Engineer: The target is a bacterial Fe-S metabolism associated domain-containing protein, with this sequence: MTFDEKIKEYKEHIEVLKDIDKLEVYQWLIGLGKKLTDDSLSETKHTEDNRVSRCQFDLFVDKEDNKFKAWSNAMIAAGYAYILVDIFNSMTEEEFMNTTVEDFKKMKLDEMLTMNRQTGFYQMIEMMLNKS

The starting design is a 94-residue helical minibinder: SPSEKLIEELKKRLEKIKKEVEEIEKKGVYEYKKVTKLFTKANKIEKVAKKLAKKAKGKDEKFYKKAKKFLKEISETLDRILQAMQKALQLMSQ

Modelled complex:
């Protein structure tokens, strides 16, 4: 599945759930957080350099085996981390080099999140874009 | 004004929700149905407050700032409710 197709599917899924009940979006994120554990970031990489410091809970992101991986002790944070890891791992090298934080802001994948969670969401994007 | 009276009523409703969340946190009794009802109430307050802020933007700057500050308070309360929901789900799975 391409980068553009993943973005479209996530946006459509979020909009469908929001139309039903905003609570459904958070329940879905909790479910995605459980999926993150299937291939999560190794504990040795749970370091301060890899910490999303704006997240109220523990959230780490890094590259491992040429893939982005993340880990969190909070299920909603793990949920949005799963979305970001899935999206970034779908990017071609050209897409990764040409995509900016401002492009992600235009996608509005975070509109359902509370204000404080949006801060951690975008810090994680910035960190991932700066990984080589 | 009607908008100011409405936002003050919404603030009173949010204070009741905050007290219920505080009691849940203090007693450590996390009931999923109670927590999700609190989420729904706070979310409804947020929807109305967003409409009030949007209506005031560019027309009543003083009220707009008041509404935006209130929206931040609602968001913080929603975060606390979501944490309680995660705890309720964790306890149900034990």
């Amino acid at each position: 599945m391409t980068f553009d197709e993943k973005i479209k599917e996530y946006k459509e899924h979020i909009e469908v759930l929001k139309d039903i009940d905003k609570l459904e979006v958070y329940q879905w994120l909790i479910g995605l957080g459980k999926k993150l554990t299937d291939d999560s970031l190794s504990e040795t990489k749970h370091t301060e350099d890899n910490r999303v410091s704006r997240c109220q809970f523990d959230l780490f992101v890094d590259k491992e085996d040429n893939k982005f991986k993340a880990w969190s002790n909070a299920m909603i944070a793990a949920g949005y981390a799963y979305i970001l890891v899935d999206i970034f791992n779908s990017m071609t090298e050209e897409e990764f080099m040409n995509t900016t934080v401002e492009d992600f802001k235009k996608m509005k994948l975070d509109e359902m999140l509370t204000m404080n969670r949006q801060t951690g969401f975008y810090q994680m994007i910035e960190m991932m874009l700066n990984k080589s | 004004s009607p908008s100011e009276k409405l936002i003050e009523e919404l603030k009173k409703r949010l204070e009741k929700i905050k007290k219920e969340v505080e009691e849940i946190e203090k007693k450590g009794v996390y009931e999923y149905k109670k927590v999700t009802k609190l989420f729904t109430k706070a979310n409804k307050i947020e929807k109305v407050a967003k409409k009030l802020a949007k209506k005031a933007k560019g027309k009543d700057e003083k009220f707009y700032k008041k509404a935006k500050k209130f929206l931040k308070e609602i968001s913080e309360t929603l975060d606390r409710i979501l944490q309680a929901m995660q705890k309720a789900l964790q306890l149900m799975s034990q």

How does it sit on the target?

Analyst: It has no reliably predicted placement. All the structures and binding effects we discuss are computed, not measured in a laboratory.

Engineer: I'd welcome your opinion on whether the binder mutation Gln86Asp pushes affinity up or down.

Analyst: Up, by prediction, so it becomes the current lead. Previously unplaced, the binder now sets Asp86, on its third helix, against target Ala74 and Ile76, with hydrogen bonds to the backbone of target Met75 and Ile76. Those residues begin a helix, where exposed backbone NH groups probably suit a carboxylate better than a neutral amide.

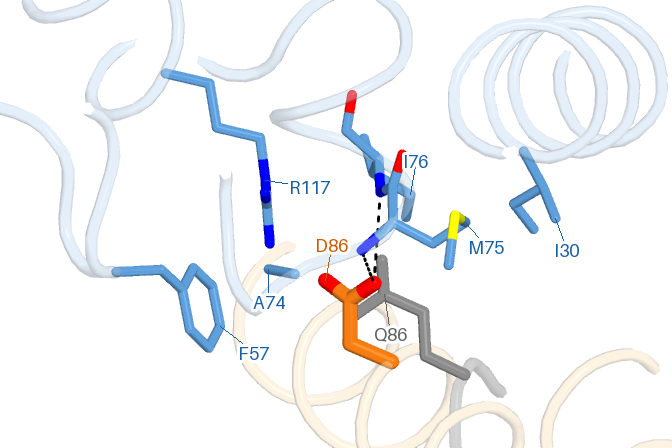
Gln86Asp, with the old side chain gray, the new one orange, and target residues including Ala74, Met75 and Ile76 blue. The close-ups each come from a single predicted structure, whose polar contacts are dashed; some don't hold up in repeat predictions, and the text doesn't count them.

Engineer: Would the Ser75Asp variant bind more weakly than the current lead, or more strongly?

Analyst: Much more strongly, the prediction says, and it is carried forward. On the third helix, Ser75 only grazes target Thr114 and Met115. Asp75 rests against both and hydrogen-bonds to the Met115 backbone, plausibly capping the start of another target helix. Binder Tyr32 also gains contact with target Ile30.

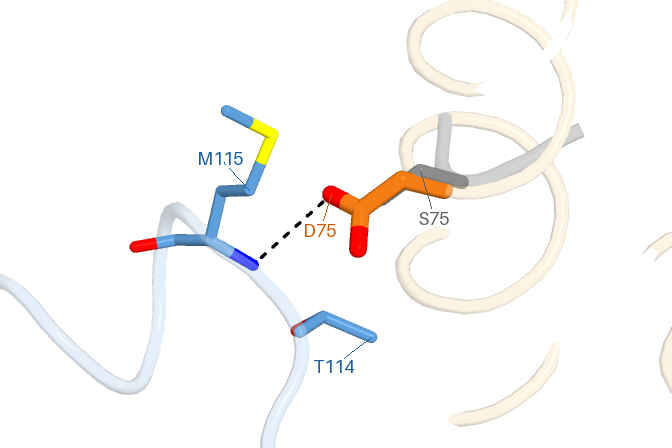
Ser75Asp beside target Thr114 and Met115.

Engineer: How does Asp79Ser stack up against the current lead on binding?

Analyst: Behind it, as modelled. Asp79, on the third helix, hydrogen-bonds to target Thr114 and forms a salt bridge with target Arg117. Serine hydrogen-bonds to target Asn116 and Arg117 instead, which apparently cannot replace the charge. Binder Asp86 also loses a salt bridge to that arginine and its packing against target Ile76.

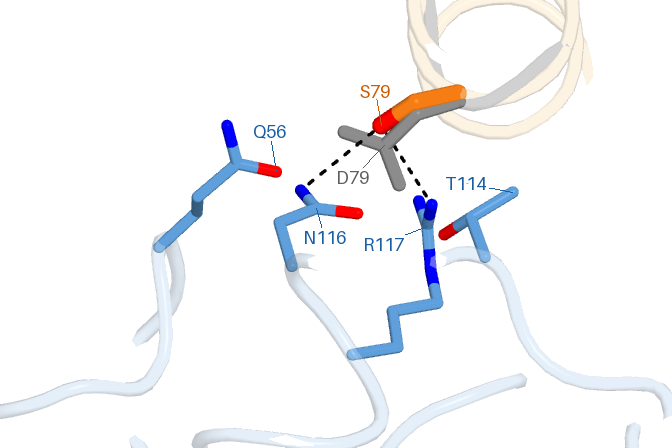
Asp79Ser among target Gln56, Thr114, Asn116 and Arg117.

Engineer: Can you tell me whether Asp79Glu improves or worsens binding?

Analyst: Neither; it is predicted to be neutral, so Asp79 stays. Glutamate preserves the hydrogen bond to target Thr114 and the salt bridge with target Arg117, though binder Tyr32 leaves target Ile30. Extra length seems acceptable when the negative charge remains.

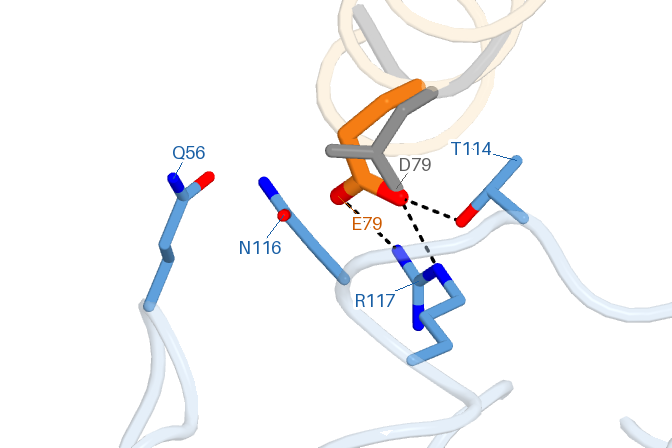
Asp79Glu with target Thr114 and Arg117 nearby.

Engineer: Does Glu46Arg give better affinity than the current lead has?

Analyst: No, far poorer predicted affinity. Glu46, on the binder's second helix, forms a salt bridge with target Lys22. With arginine, the binder has no dependable placement. Putting a positive charge opposite that lysine probably turns attraction into repulsion.

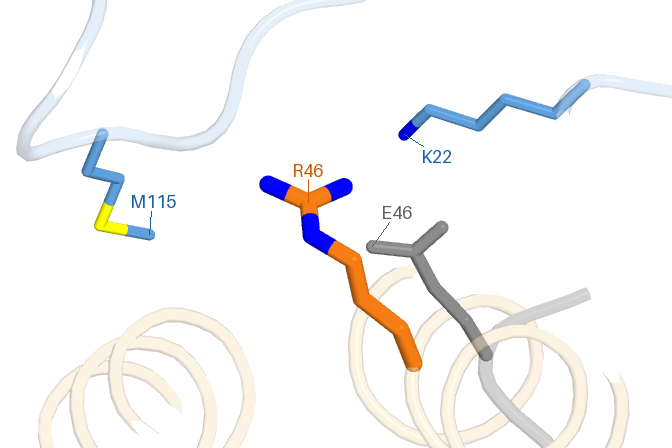
Glu46Arg shown with target Lys22 and Met115.

Engineer: In your opinion, does Asp79Leu push affinity up or down?

Analyst: Sharply down in the prediction. Aspartate engages target Thr114 and Arg117, whereas the leucine variant cannot be placed with confidence. A hydrocarbon side chain offers neither hydrogen bonds nor charge, so it is likely a poor match for this polar patch.

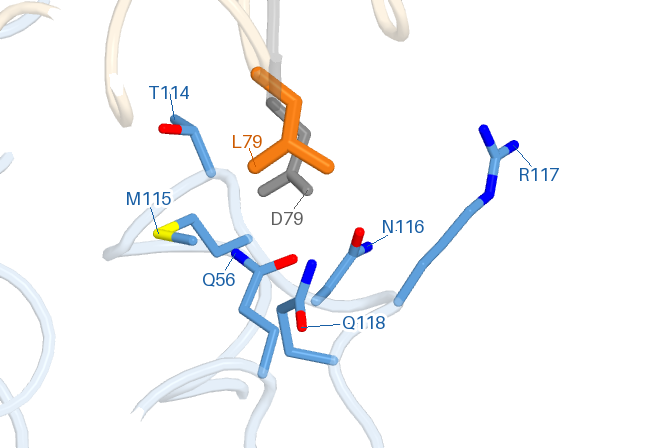
Asp79Leu amid target Gln56, Thr114, Asn116 and Arg117.

Engineer: Would Leu89Met together with Gln90Gly bind more weakly or more strongly?

Analyst: Probably neither; computed binding is roughly equal, and the pair is not kept. Late in the third helix, Met89 retains leucine's contact with target Ile30 and adds target Met75. Gly90 gives up glutamine's hydrogen bond to the backbone of target Asn73. Elsewhere, binder Gln83 and Lys87 meet target Phe57, while binder Tyr32 loses target Ile30. Gains and losses may cancel, but this trial cannot separate the mutations.

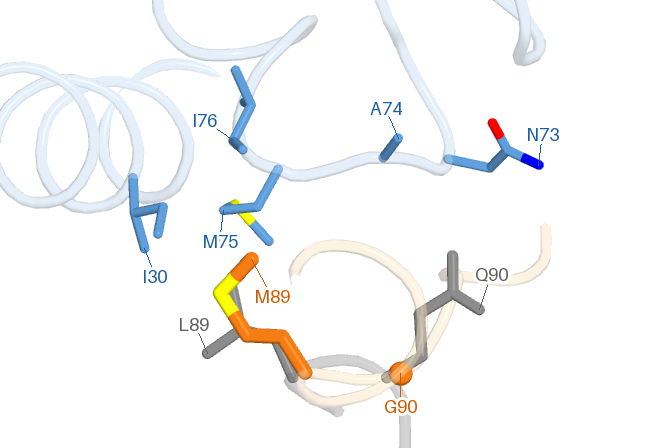
Leu89Met and Gln90Gly near target Ile30, Asn73 and Met75.

Engineer: How does Leu82Phe compare with the current lead on binding?

Analyst: It is predicted to fall far behind. Leu82, on the third helix, nestles against target Tyr26, Ile76 and Arg117. With phenylalanine, no convincing arrangement of the complex emerges. Both side chains are hydrophobic, so the ring's bulk and rigid shape are the likely trouble.

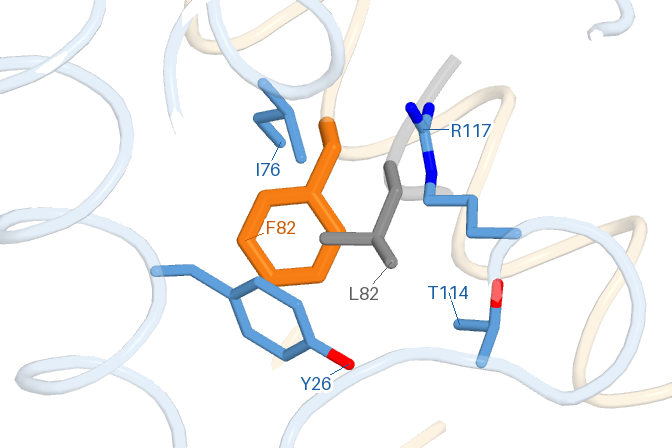
Leu82Phe among target Tyr26, Ile76, Thr114 and Arg117.

Engineer: Does Asp86Phe improve or worsen binding?

Analyst: It worsens modelled binding greatly. Asp86 hydrogen-bonds to the backbone of target Met75 and Ile76 and pairs with target Arg117. A phenyl ring can do neither, which probably explains why the binder's position becomes uncertain despite the hydrophobic side chains nearby.

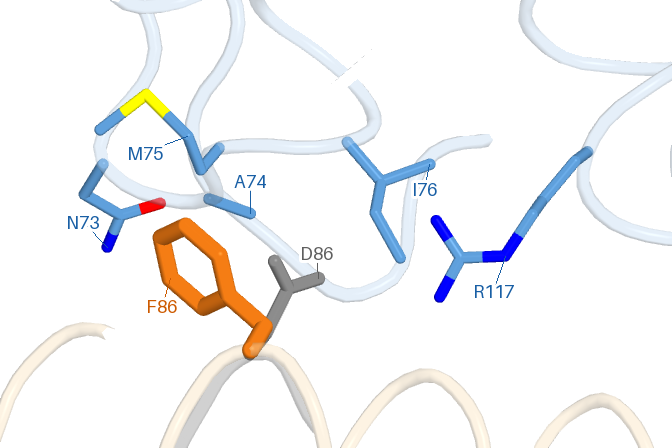
Asp86Phe, laid onto the earlier design's pose, with target Met75, Ile76 and Arg117.

Engineer: Does Asp86Glu give better affinity than the current lead has?

Analyst: No, about equal predicted affinity, so aspartate remains. Glutamate makes the same backbone hydrogen bonds to target Met75 and Ile76. It lacks the salt bridge to target Arg117, and its packing shifts from target Ile76 to Phe57 and Met75. That suggests the carboxylate's hold on the backbone matters more than the surrounding contacts.

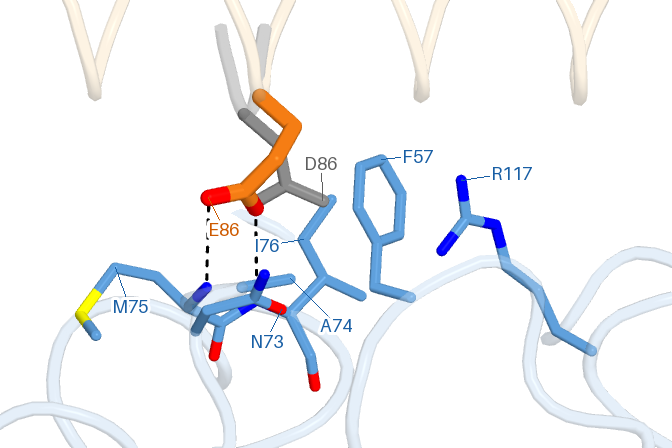
Asp86Glu beside target Phe57, Ala74, Met75 and Ile76.

Engineer: I'd welcome your view on whether Leu82Tyr moves affinity up or down.

Analyst: Far down, as computed. Tyrosine still touches target Tyr26 and Ile76 but trades target Arg117 for Thr114. Binder Met85 and Asp86 gain contacts with target Tyr26, while binder Tyr32, Phe39 and Met85 lose target Ile30, Tyr26 and Leu23, respectively. An aromatic ring again seems too large here, disturbing the packing around it.

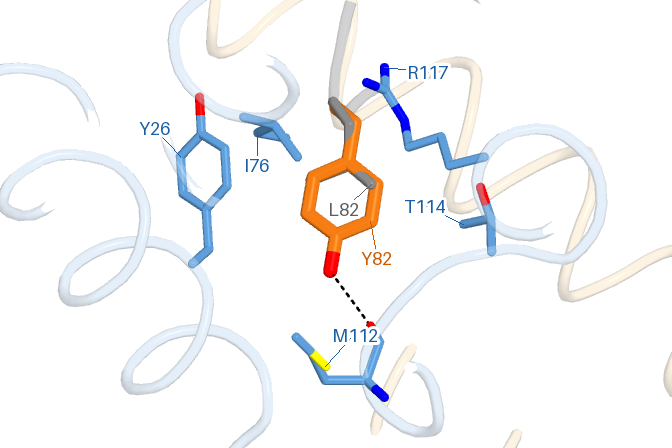
Leu82Tyr with target Tyr26, Ile76, Thr114 and Arg117.

Engineer: Would the Met85Gln variant be a weaker binder than the current lead, or a stronger one?

Analyst: Much weaker, by prediction. Met85, on the third helix, lies against target Leu23, which glutamine scarcely reaches. Binder Tyr32 and Asp86 also lose packing against target Ile30 and Ile76, though binder Gln83 gains target Phe57. A polar amide is probably a poor substitute for methionine against a hydrophobic surface.

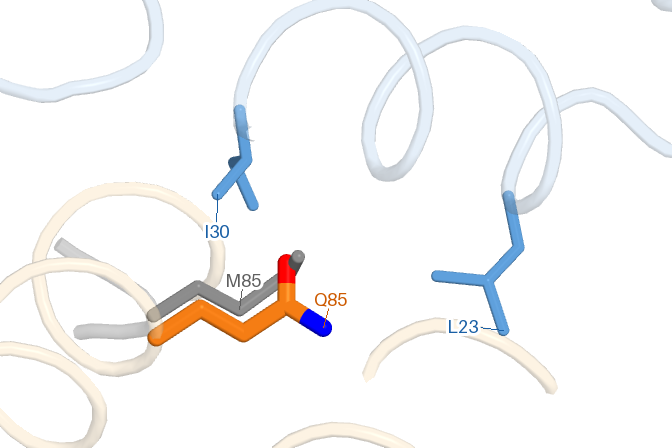
Met85Gln near target Leu23 and Ile30.

Engineer: How does Leu89Val stack up on binding?

Analyst: Roughly level in the prediction, and it is not adopted. Valine reaches target Ile30 as leucine does, so this position seems to accept aliphatic side chains of different sizes. Binder Asp86 loses its salt bridge with target Arg117, with no evident net cost.

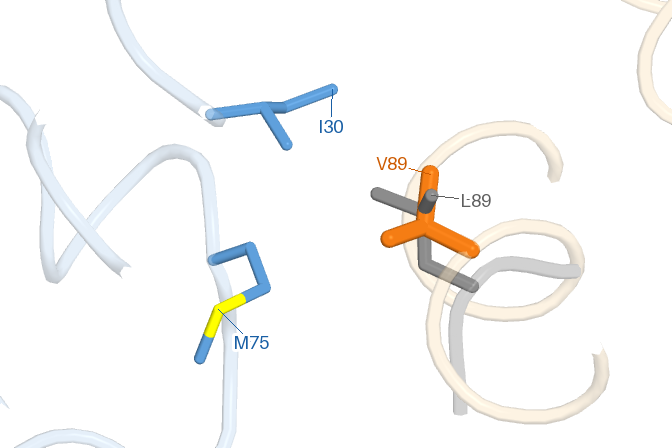
Leu89Val beside target Ile30 and Met75.

Engineer: Can you tell me whether Val35Ala with Gln83Asn improves or worsens binding?

Analyst: The pair improves predicted binding, and both join the current lead. On the third helix, Asn83 keeps glutamine's hydrogen bond to target Gln56, adds one to target Arg117 and leans on target Phe57. Position 35, on the second helix, has no lasting target contact before or after. The shorter amide may fit better, but neither mutation appears alone, so the credit stays with the pair.

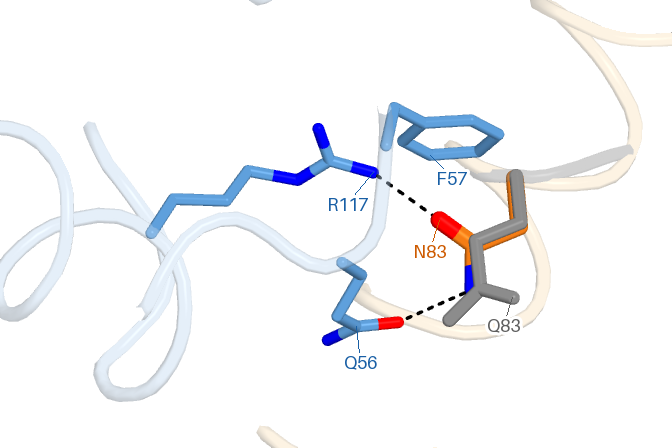
Gln83Asn among target Gln56, Phe57 and Arg117.

Engineer: Does Asp79Thr with Asn83Asp give better affinity than the current lead now has?

Analyst: No, poorer affinity is expected. Asp79 now hydrogen-bonds to target Gln56, Thr114 and Asn116 and pairs with target Arg117. Of those bonds, threonine keeps only the one to Thr114. Asp83 takes up a salt bridge with the arginine but loses asparagine's hydrogen bonds. Moving the charge one helical turn apparently fails to replace the network, though either mutation could be responsible.

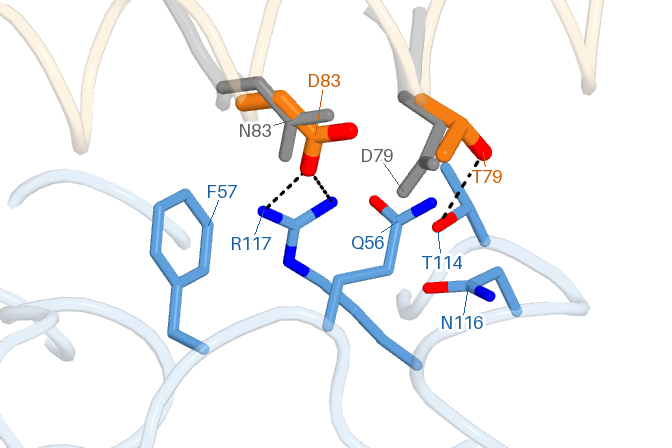
Asp79Thr and Asn83Asp with target Gln56, Phe57, Thr114, Asn116 and Arg117.

Engineer: Would you say Phe39Leu pushes affinity up or down?

Analyst: Neither direction, it seems from the prediction, so Phe39 stays. From the second helix, its ring touches target Lys22, Leu23 and Tyr26, while leucine reaches only Leu23. Binder Thr40 and Asn43 gain hydrogen bonds to target Asp21, which may offset the lost packing.

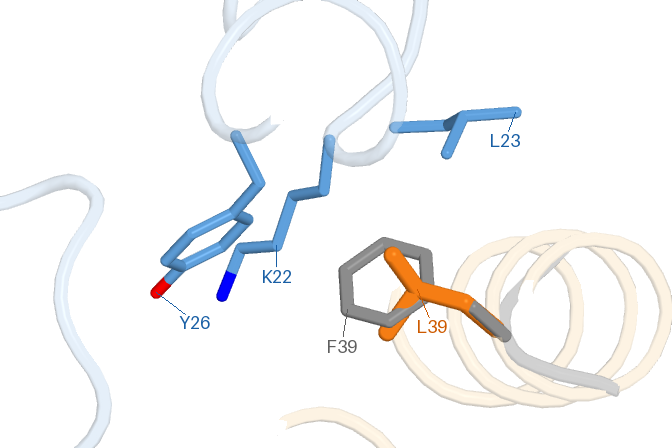
Phe39Leu beside target Lys22, Leu23 and Tyr26.

Engineer: Would Glu46Trp with Asp86Phe bind more weakly than the current lead, or more strongly?

Analyst: Far more weakly, as modelled. Trp46 merely brushes target Lys22, where glutamate makes a salt bridge. Phe86 touches target Met75 but lacks aspartate's backbone hydrogen bonds. Asp86Phe alone is very damaging in an earlier trial and might account for the drop; the share due to Glu46Trp is unknown.

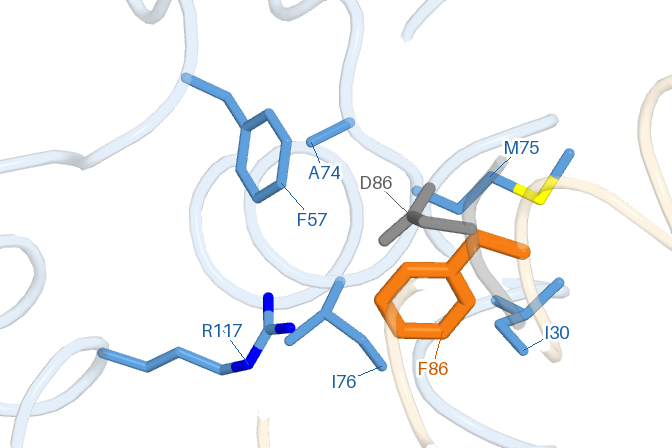
Asp86Phe near target Ala74, Met75, Ile76 and Arg117.

Engineer: Which design comes out best overall?

Analyst: The one carrying Gln86Asp, Ser75Asp, Val35Ala and Gln83Asn. It is predicted to bind far better than the start, with a confidently modelled interface along its second and third helices. Its sequence is: SPSEKLIEELKKRLEKIKKEVEEIEKKGVYEYKKATKLFTKANKIEKVAKKLAKKAKGKDEKFYKKAKKFLKEIDETLDRILNAMDKALQLMSQ

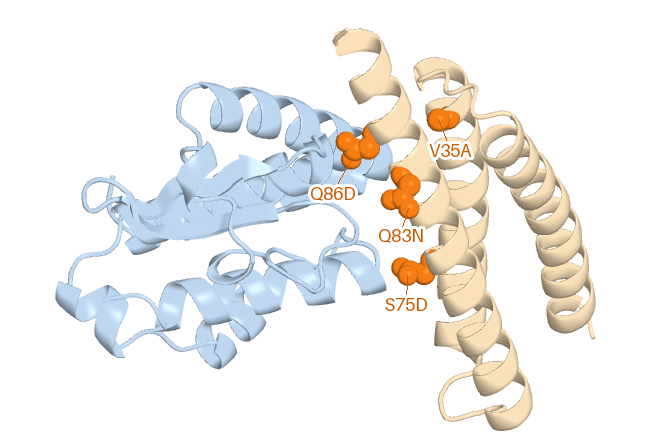
The final complex, with the target pale blue, the binder pale orange and side chains that differ from the start as orange spheres.

Engineer: What does this target want from a binder?

Analyst: The predictions favor a row of acidic side chains on the binder's third helix. Asp75 and Asp86 meet the backbone where target helices begin, at Met115 and at Met75 and Ile76. Between them, binder Asp79 engages target Thr114 and Arg117. Glutamate does about as well at 79 or 86. Binder Asn83, favored together with Ala35, extends the polar network, and binder Glu46 supplies a negative partner for target Lys22.

Alongside these, the predictions favor hydrophobic packing, with a compact leucine at binder position 82 against target Tyr26 and Ile76, and methionine at 85 against target Leu23. Binder positions 39 and 89 are more forgiving among the hydrophobic residues tried. The binder changes they disfavor are aromatic rings at 82 or 86, glutamine at 85, a positive charge at 46, and loss of the carboxylate at 75, 79 or 86.